Scientist: What catches my eye on this target is a glutamate in the middle of a short strand, with a leucine before it and a valine after it. It offers a binder a negative charge and a backbone to pair with. The target is 2-amino-4-hydroxy-6-hydroxymethyldihydropteridine pyrophosphokinase, a folate-pathway enzyme, here from Acidobacteriota.
Target sequence: MSAARPFGFALGANLDSPRDAIAAALERLARRFGPLEVAPLYRSEPVSPIPQPEYLNTVALGHGPQEPEELLAGALAVEAELGRRRDLPLGPRRIDLDLLFVGDLERDAPGLRLPHPRLRERRFVLAPLADLVPDLALPPDGRRVGDLLAALPGGPWVKRLRSEDPCC
The binder is a 67-residue minibinder.
Starting binder sequence: MKFKFKIKGKDSEPEIEIERASPDYLLVIIKLKNGSTLVVLLEKDENGVFTNKLLFNGEEIEIIVKQ

This is the structural model for those sequences.
């Protein structure tokens, strides 16, 4: 029986009802993998040669005994349930789910690299991740999420959505 | 519906949003003070009480929903 580890997913959506897609993905991930801590939503500029709507992005953190392969398979299953086509590399997708890290584990296998190879380059991942775990150190070099975010060069804009609607 | 929350063993009243997906479980969204949310699935126990006990940021959180 494997020891429980923290793990993280990035979620992104920019079609029709992206809030609904993210909520649906979170429900399915939580059903499979248990409670999730979810960062505030961010808006981000699409990185594409084709004009596209802006993205909504967040990250979700869980904790459990699952092996990385199980976590990845679950994420892929959720993408498929919500309408992602794996055989169309540039095809439309309702939700994009990426497995970011599993504890301090490293993987370098076809279809499964941990930490996610582009995590360190993506402000739309690092910003919400830093909201939750700025001090998380990522293998192999042990750099912290907050430091990685601060060191990013200029690039596509990323803006945190405010949750300051009057409730009080 | 009545919620009971304990953080660090103490009763708490966080802001919550409830999504109910079936008669056998509840999906609960708990808004945290730091702007993040906690997404928790509650399943009925043998007594019909929706409950979960989890560890979050090193703190125990107990959630009980009575009908």

Colleague: That glutamate is the target's E37, between L36 and V38. The binder's strand 4 lies along it, with T37 and V39 pairing backbone to backbone with V38 and L36. Nearby are the target's P35 and a helix carrying E27, A30 and R31. Keep in mind that structures and outcomes alike are computed: a model's prediction, not an assay, says which variant is better.

Scientist: The first trial is S12Q/F56L. S12, in a loop, has no steady target contact, while F56 on strand 5 packs against the target's E37. Does the variant bind better or worse than the starting design?

Colleague: Neither; predicted binding is about the same, so the starting design remains the current lead. Q12 still finds no steady partner, and L56 loses the packing on E37. Perhaps that aromatic contact contributes little here.

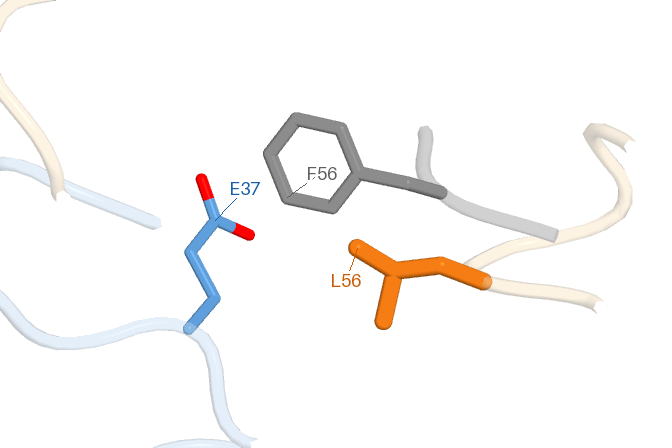
Close-up of F56L, with the old side chain gray, the new one orange and the target's E37 blue. Here and below, any dashes link polar atoms that lie close in one sampled model; some don't hold up in repeat predictions, and the text doesn't count them.

Scientist: Next is L32F/N57S on the current lead. L32 on strand 3 and N57 in a loop both only graze the target's E37. Does the pair improve or worsen binding?

Colleague: It worsens it, by prediction, and the lead stays. The model can't place F32 or S57 reliably against the target, so the contacts offer no explanation.

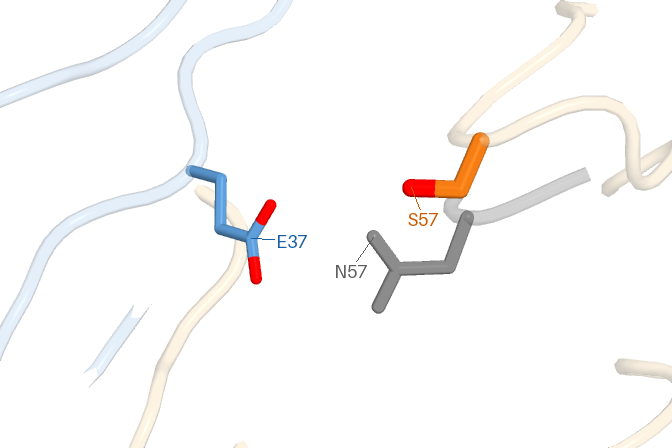
Close-up of N57S near the target's E37.

Scientist: Now L54S alone. L54 sits on strand 5 and packs against the target's P35. Gain, loss or neutral?

Colleague: A predicted gain, and a large one, so L54S is carried forward. S54 still packs on P35, and now the binder's F56 and I61 do too, with F56 also reaching the target's L36. The smaller serine may let those neighbors settle in, though that is only an inference.

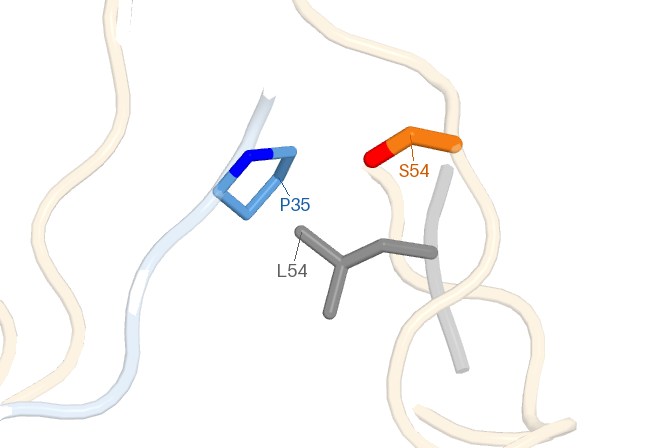
Close-up of L54S beside the target's P35.

Scientist: On that new lead, the mutation is T37S, in strand 4, where T37 pairs backbone to backbone with the target's V38. What is the consequence?

Colleague: Decline, as predicted, so T37 stays. S37 keeps the same backbone pairing, and F56 additionally packs on the target's G62. Nothing in those contacts accounts for the drop.

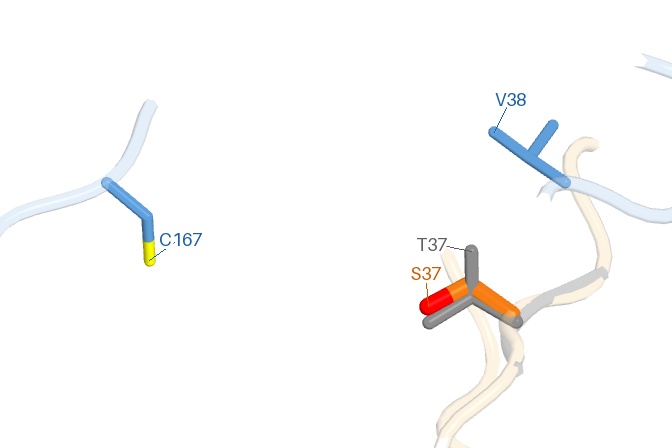
Close-up of T37S with the target's V38 and C167.

Scientist: One position back is S36R. S36 hydrogen-bonds to the target's E37 and packs on it. Would arginine make binding stronger?

Colleague: No, predicted binding stays about the same, and the lead is unchanged. R36 forms a salt bridge with E37, but elsewhere the binder's R20 loses its salt bridge with the target's E27, and Y25 loses its contacts with E27 and R31. The new charge pair may simply be offset by those losses.

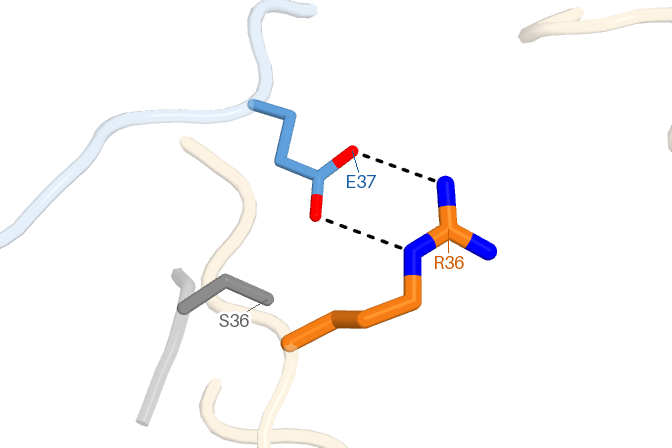
Close-up of S36R, the old binder laid onto the new pose, with the target's E37.

Scientist: Then Y25T tests that tyrosine directly. Y25, on strand 3, hydrogen-bonds to the target's E27 and packs on both E27 and R31. Better or worse than the current lead?

Colleague: Worse; binding is predicted to drop, so Y25 is kept. T25 only brushes R31. The short side chain probably gives up too much of the tyrosine's contact.

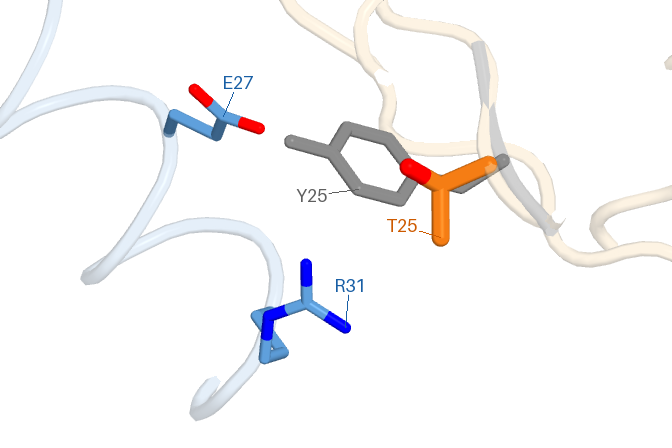
Close-up of Y25T with the target's E27 and R31.

Scientist: The next trial is I29S/L41F. I29 on strand 3 lightly touches the target's C167, and L41 on strand 4 packs on R31. Does this improve or worsen binding?

Colleague: Neither; it looks neutral in the prediction, and the lead holds. F41 reaches A30 as well as R31, and S29 lightly touches C168. Meanwhile Y25 loses its packing on R31, and F56 its packing on P35 and L36, which may cancel what the larger ring adds.

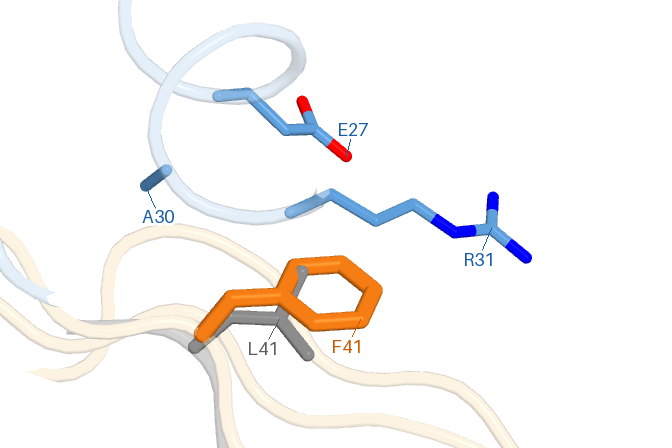
Close-up of L41F with the target's E27, A30 and R31.

Scientist: What about V40T? V40, also on strand 4, packs on the target's P35. Gain, loss or neutral?

Colleague: A predicted loss, so V40 stays. T40 still packs on P35, and new hydrogen bonds appear from Y25 to R31 and from N57 to E37, yet F56 comes away from P35 and L36. Threonine's added polarity may suit this greasy patch less well than valine.

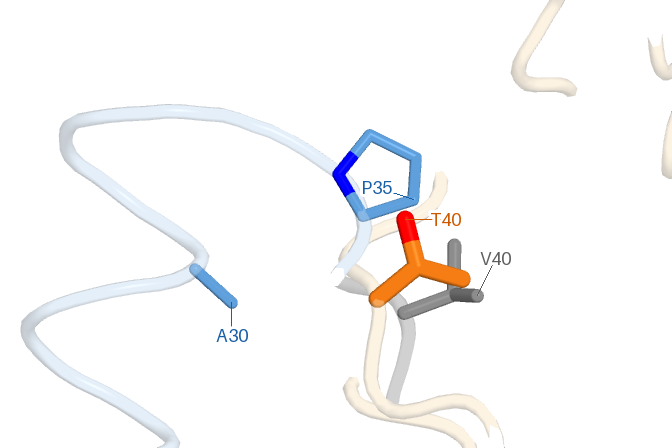
Close-up of V40T with the target's A30 and P35.

Scientist: T37L/L38Y changes two neighbors on strand 4. T37 has its backbone pairing with V38, and L38 packs on the target's P35, L36 and E37. In one word?

Colleague: Decline, and a large one as predicted. The lead is unchanged. Neither L37 nor Y38 is placed reliably, so the cause can't be read from contacts. Two bulkier side chains at once may disturb the strand pairing.

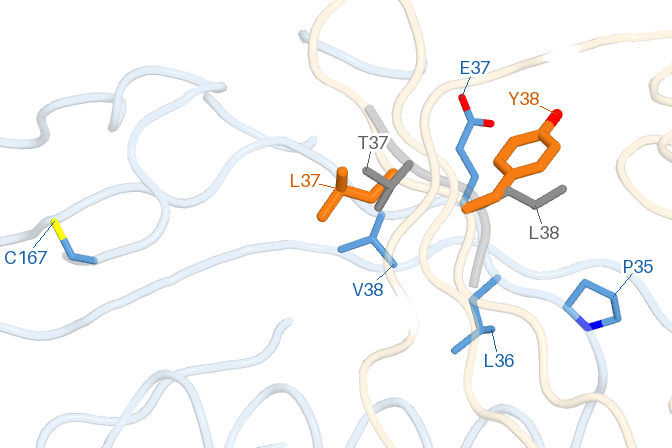
Close-up of T37L/L38Y with the target's P35, L36, E37, V38 and C167.

Scientist: S54F/N57R returns to the position where serine replaced leucine. S54 packs on P35, and N57 lightly touches the target's E37 and H63. Would binding get stronger?

Colleague: Yes, it is predicted to get stronger, and both mutations join the lead. F54 keeps the P35 packing. R57 forms a salt bridge with E37 and hydrogen-bonds to the backbone of the target's L132, although L32 and S36 lose contacts with E37. Opposite charges make R57 a plausible contributor, but the pair isn't separated here.

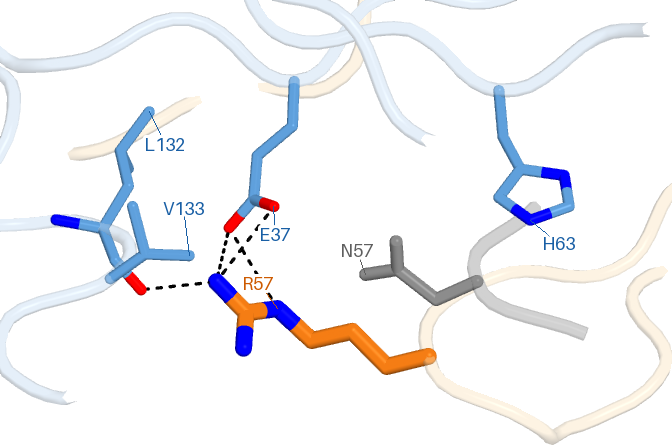
Close-up of N57R with the target's E37, H63, L132 and V133.

Scientist: On that lead comes R20K/N34S. R20, on strand 2, packs on the target's E27 and forms a salt bridge with it. N34, in a loop, uses its backbone to hydrogen-bond to R160. Better or worse?

Colleague: Better; predicted binding improves, and both are carried forward. K20 keeps both contacts with E27, while S34 has no steady one. S36 regains its hydrogen bond and packing on E37, which may help, but neither mutation can be credited alone.

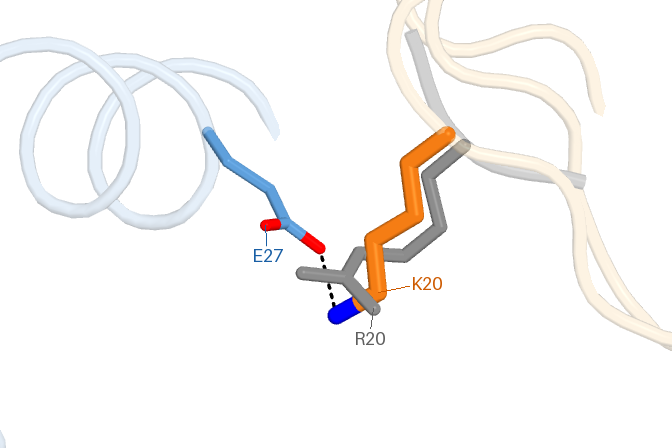
Close-up of R20K with the target's E27.

Scientist: Now a foursome, E19I/Y25K/L32R/L38V. E19 lightly touches A23, Y25 hydrogen-bonds to E27 and R31 and packs on R31, L32 grazes E37, and L38 packs on E37. Improve or worsen?

Colleague: It worsens binding, by prediction, so none is kept. R32 gains a salt bridge with E37, but I19 has no steady contact, V38 touches the target only lightly, and K25 sits near the like-charged R31. That repulsion is a plausible cost, though four changes share the result.

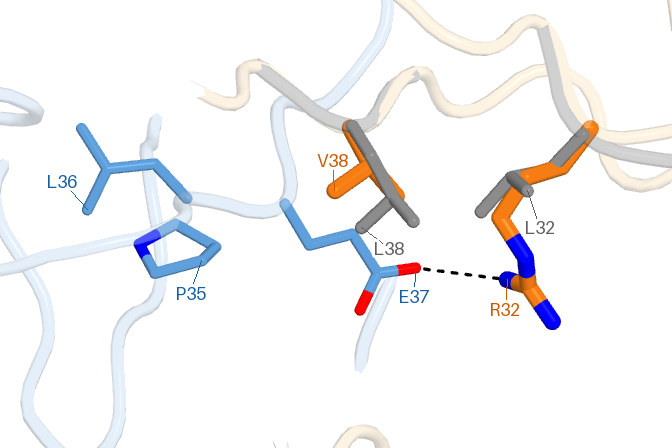
Close-up of L38V and L32R with the target's P35, L36 and E37.

Scientist: G35F/F54V is next. G35 at the start of strand 4 lightly touches the target's P40, and F54 packs on P35. Gain, loss or neutral?

Colleague: Loss, predicted to be large, and the lead stands. F35 still only skims P40, V54 still packs on P35, and L32 even gains packing on E37. The contacts don't explain so steep a fall.

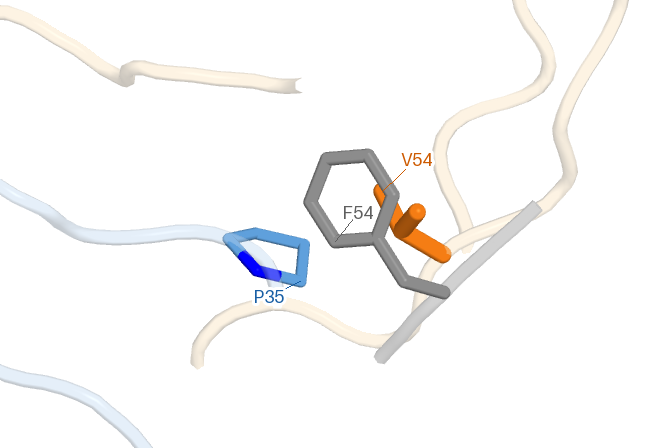
Close-up of F54V with the target's P35.

Scientist: Another foursome, K20Q/Y25W/T37I/L41Y. K20 has its salt bridge with E27, Y25 its hydrogen bonds to E27 and R31, T37 its pairing with V38, and L41 its packing on R31. One word?

Colleague: Decline, as predicted; the lead is unchanged. Q20 loses E27, and W25 packs on E27 without the hydrogen bonds. I37 keeps the pairing and adds packing on V38, P166 and C167, while Y41 packs on A30 and R31 and hydrogen-bonds to R31. Losing polar links at E27 may outweigh the added bulk.

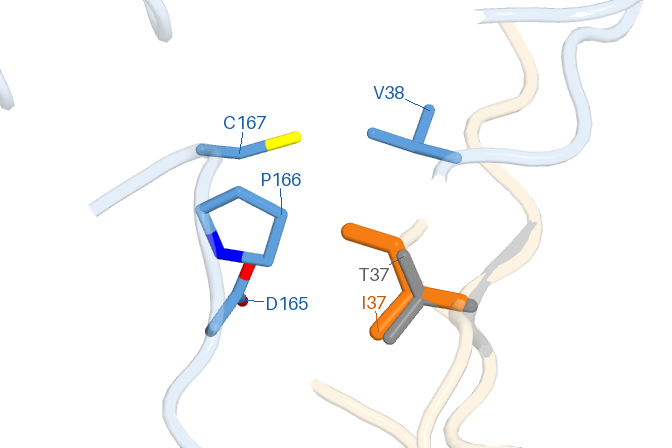
Close-up of T37I with the target's V38, D165, P166 and C167.

Scientist: K20R/R57N puts two earlier residues back. K20 packs on E27 and pairs with its charge; R57 bridges to E37 and hydrogen-bonds to the backbone of L132. Would binding get stronger?

Colleague: No, it is predicted to weaken instead, so K20 and R57 stay. R20 makes the same contacts as K20, whereas N57 has no steady one. Losing the arginine's charge is the likelier cost, though the two changes came together.

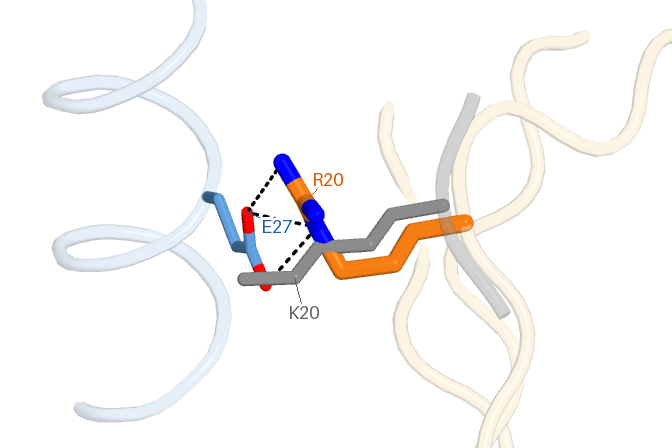
Close-up of K20R with the target's E27.

Scientist: Y25E/L27I stays on strand 3. Y25 contacts E27 and R31 as before, and L27 packs on E27. Better or worse than the current lead?

Colleague: Neither; predicted binding is about the same, and the lead remains. E25 forms a salt bridge with R31, and I27 still packs on E27, but K20 loses its salt bridge there. One charge pair may be traded for another.

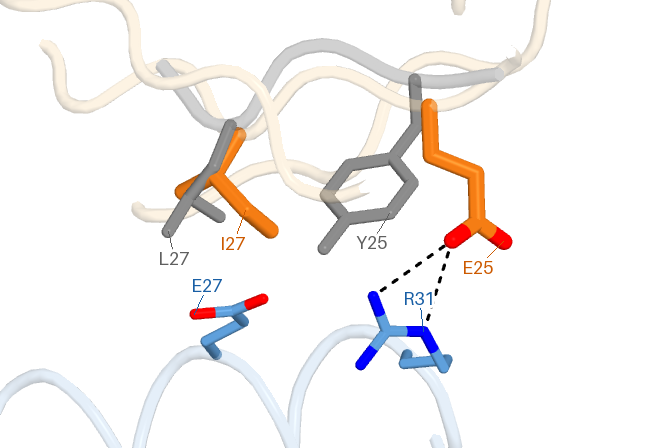
Close-up of Y25E/L27I with the target's E27 and R31.

Scientist: In S36H/L38I, S36 hydrogen-bonds to and packs on E37, and L38 packs on E37 too. Does the pair improve or worsen binding?

Colleague: It worsens it, by prediction, and the lead is kept. H36 holds its hydrogen bond to E37, adds one to the backbone of D131 and packs on L132. L41 also gains packing on A30. But I38 only lightly touches P35, L36 and E37, so poorer packing there may be the cost.

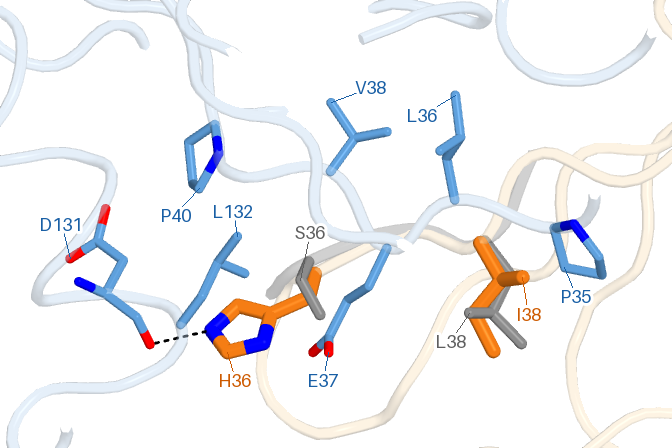
Close-up of S36H/L38I with the target's P35, L36, E37, V38, P40, D131 and L132.

Scientist: T37S/L41F/F50L/F56H revisits T37S and L41F in new company. T37 pairs with V38, L41 packs on R31, F50 has no steady contact, and F56 packs on E37. Gain, loss or neutral?

Colleague: A predicted gain, and all four are carried forward. F41 now packs on E27, A30 and R31, H56 still packs on E37, S37 keeps its pairing, and L50 stays without a steady contact. Y25 loses its listed contacts with E27 and R31. F41's wider aromatic surface may help, but the bundle doesn't isolate it.

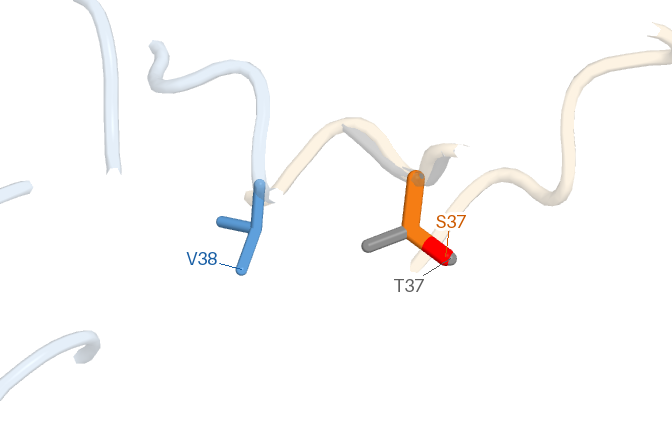
Close-up of T37S with the target's V38.

Scientist: From there, L27T/S37M/F41Y/R57Y. L27 packs on E27, S37 pairs with V38, F41 packs on E27, A30 and R31, and R57 holds E37 and the backbone of L132. One word?

Colleague: Decline, and a large one as predicted, so the lead stays as it was. T27 hydrogen-bonds to E27, M37 adds packing on V38, Y41 keeps only R31, and Y57 only hydrogen-bonds to E37. K20 also trades its salt bridge with E27 for a spot near the like-charged R28. Lost charge pairing is a plausible part of the cost.

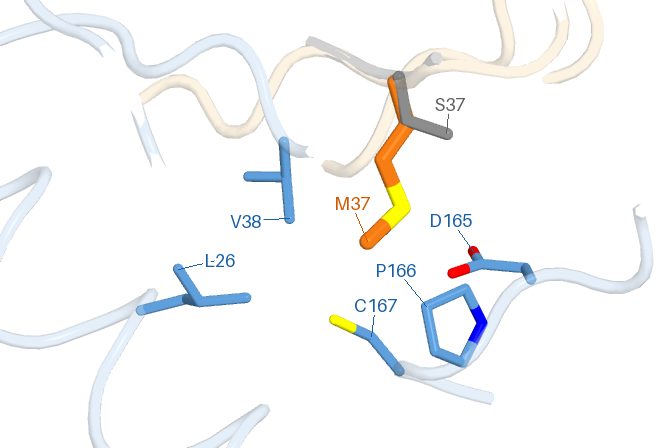
Close-up of S37M with the target's L26, V38, D165, P166 and C167.

Scientist: So which design finishes ahead?

Colleague: The one carrying T37S/L41F/F50L/F56H on top of the earlier gains. It is predicted to be far better than the start, with a confident modelled interface.
Best binder sequence: MKFKFKIKGKDSEPEIEIEKASPDYLLVIIKLKSGSSLVVFLEKDENGVLTNKFLHRGEEIEIIVKQ

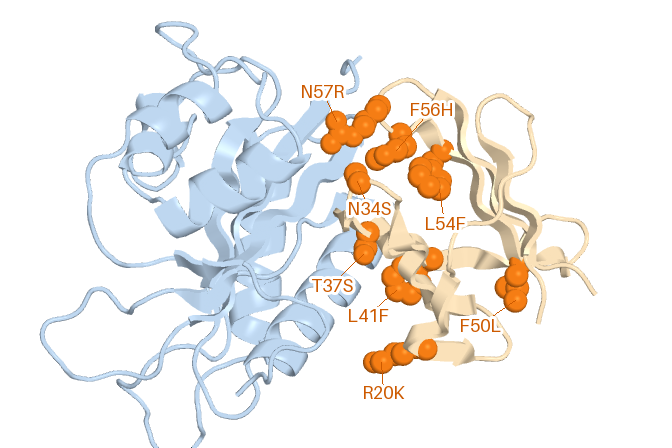
The whole complex, target pale blue and binder pale orange, with side chains that differ from the start as orange spheres.

Scientist: What does this target want from a binder, then?

Colleague: The predictions favor a strand laid along the target's L36, E37 and V38, with binder positions 37 and 39 keeping the backbone pairing. That pairing isn't sufficient: several losing variants retain it. At 37, serine loses alone but wins in a bundle, so its value depends on context.

Scientist: And the side chains around it?

Colleague: Near E37, they favor a positive residue at 57, a small polar one at 36 and leucine at 38; every replacement tried at 38 came in a losing combination. Toward P35, valine at 40 beats threonine. At 54, serine clearly beats leucine, and phenylalanine appears in a winning pair, so size alone isn't the rule. By the helix, a positive residue at 20 suits E27, and phenylalanine at 41 can span E27, A30 and R31, though its benefit isn't isolated.

Scientist: What should a designer avoid?

Colleague: Be wary of positive charge at 25, facing R31, and of a short side chain there. Be wary too of giving up the charge at 57, or of bulky changes along strand 4, though most of those warnings come from combined mutations. And a new contact is no guarantee: several variants gain one and are still predicted to bind worse.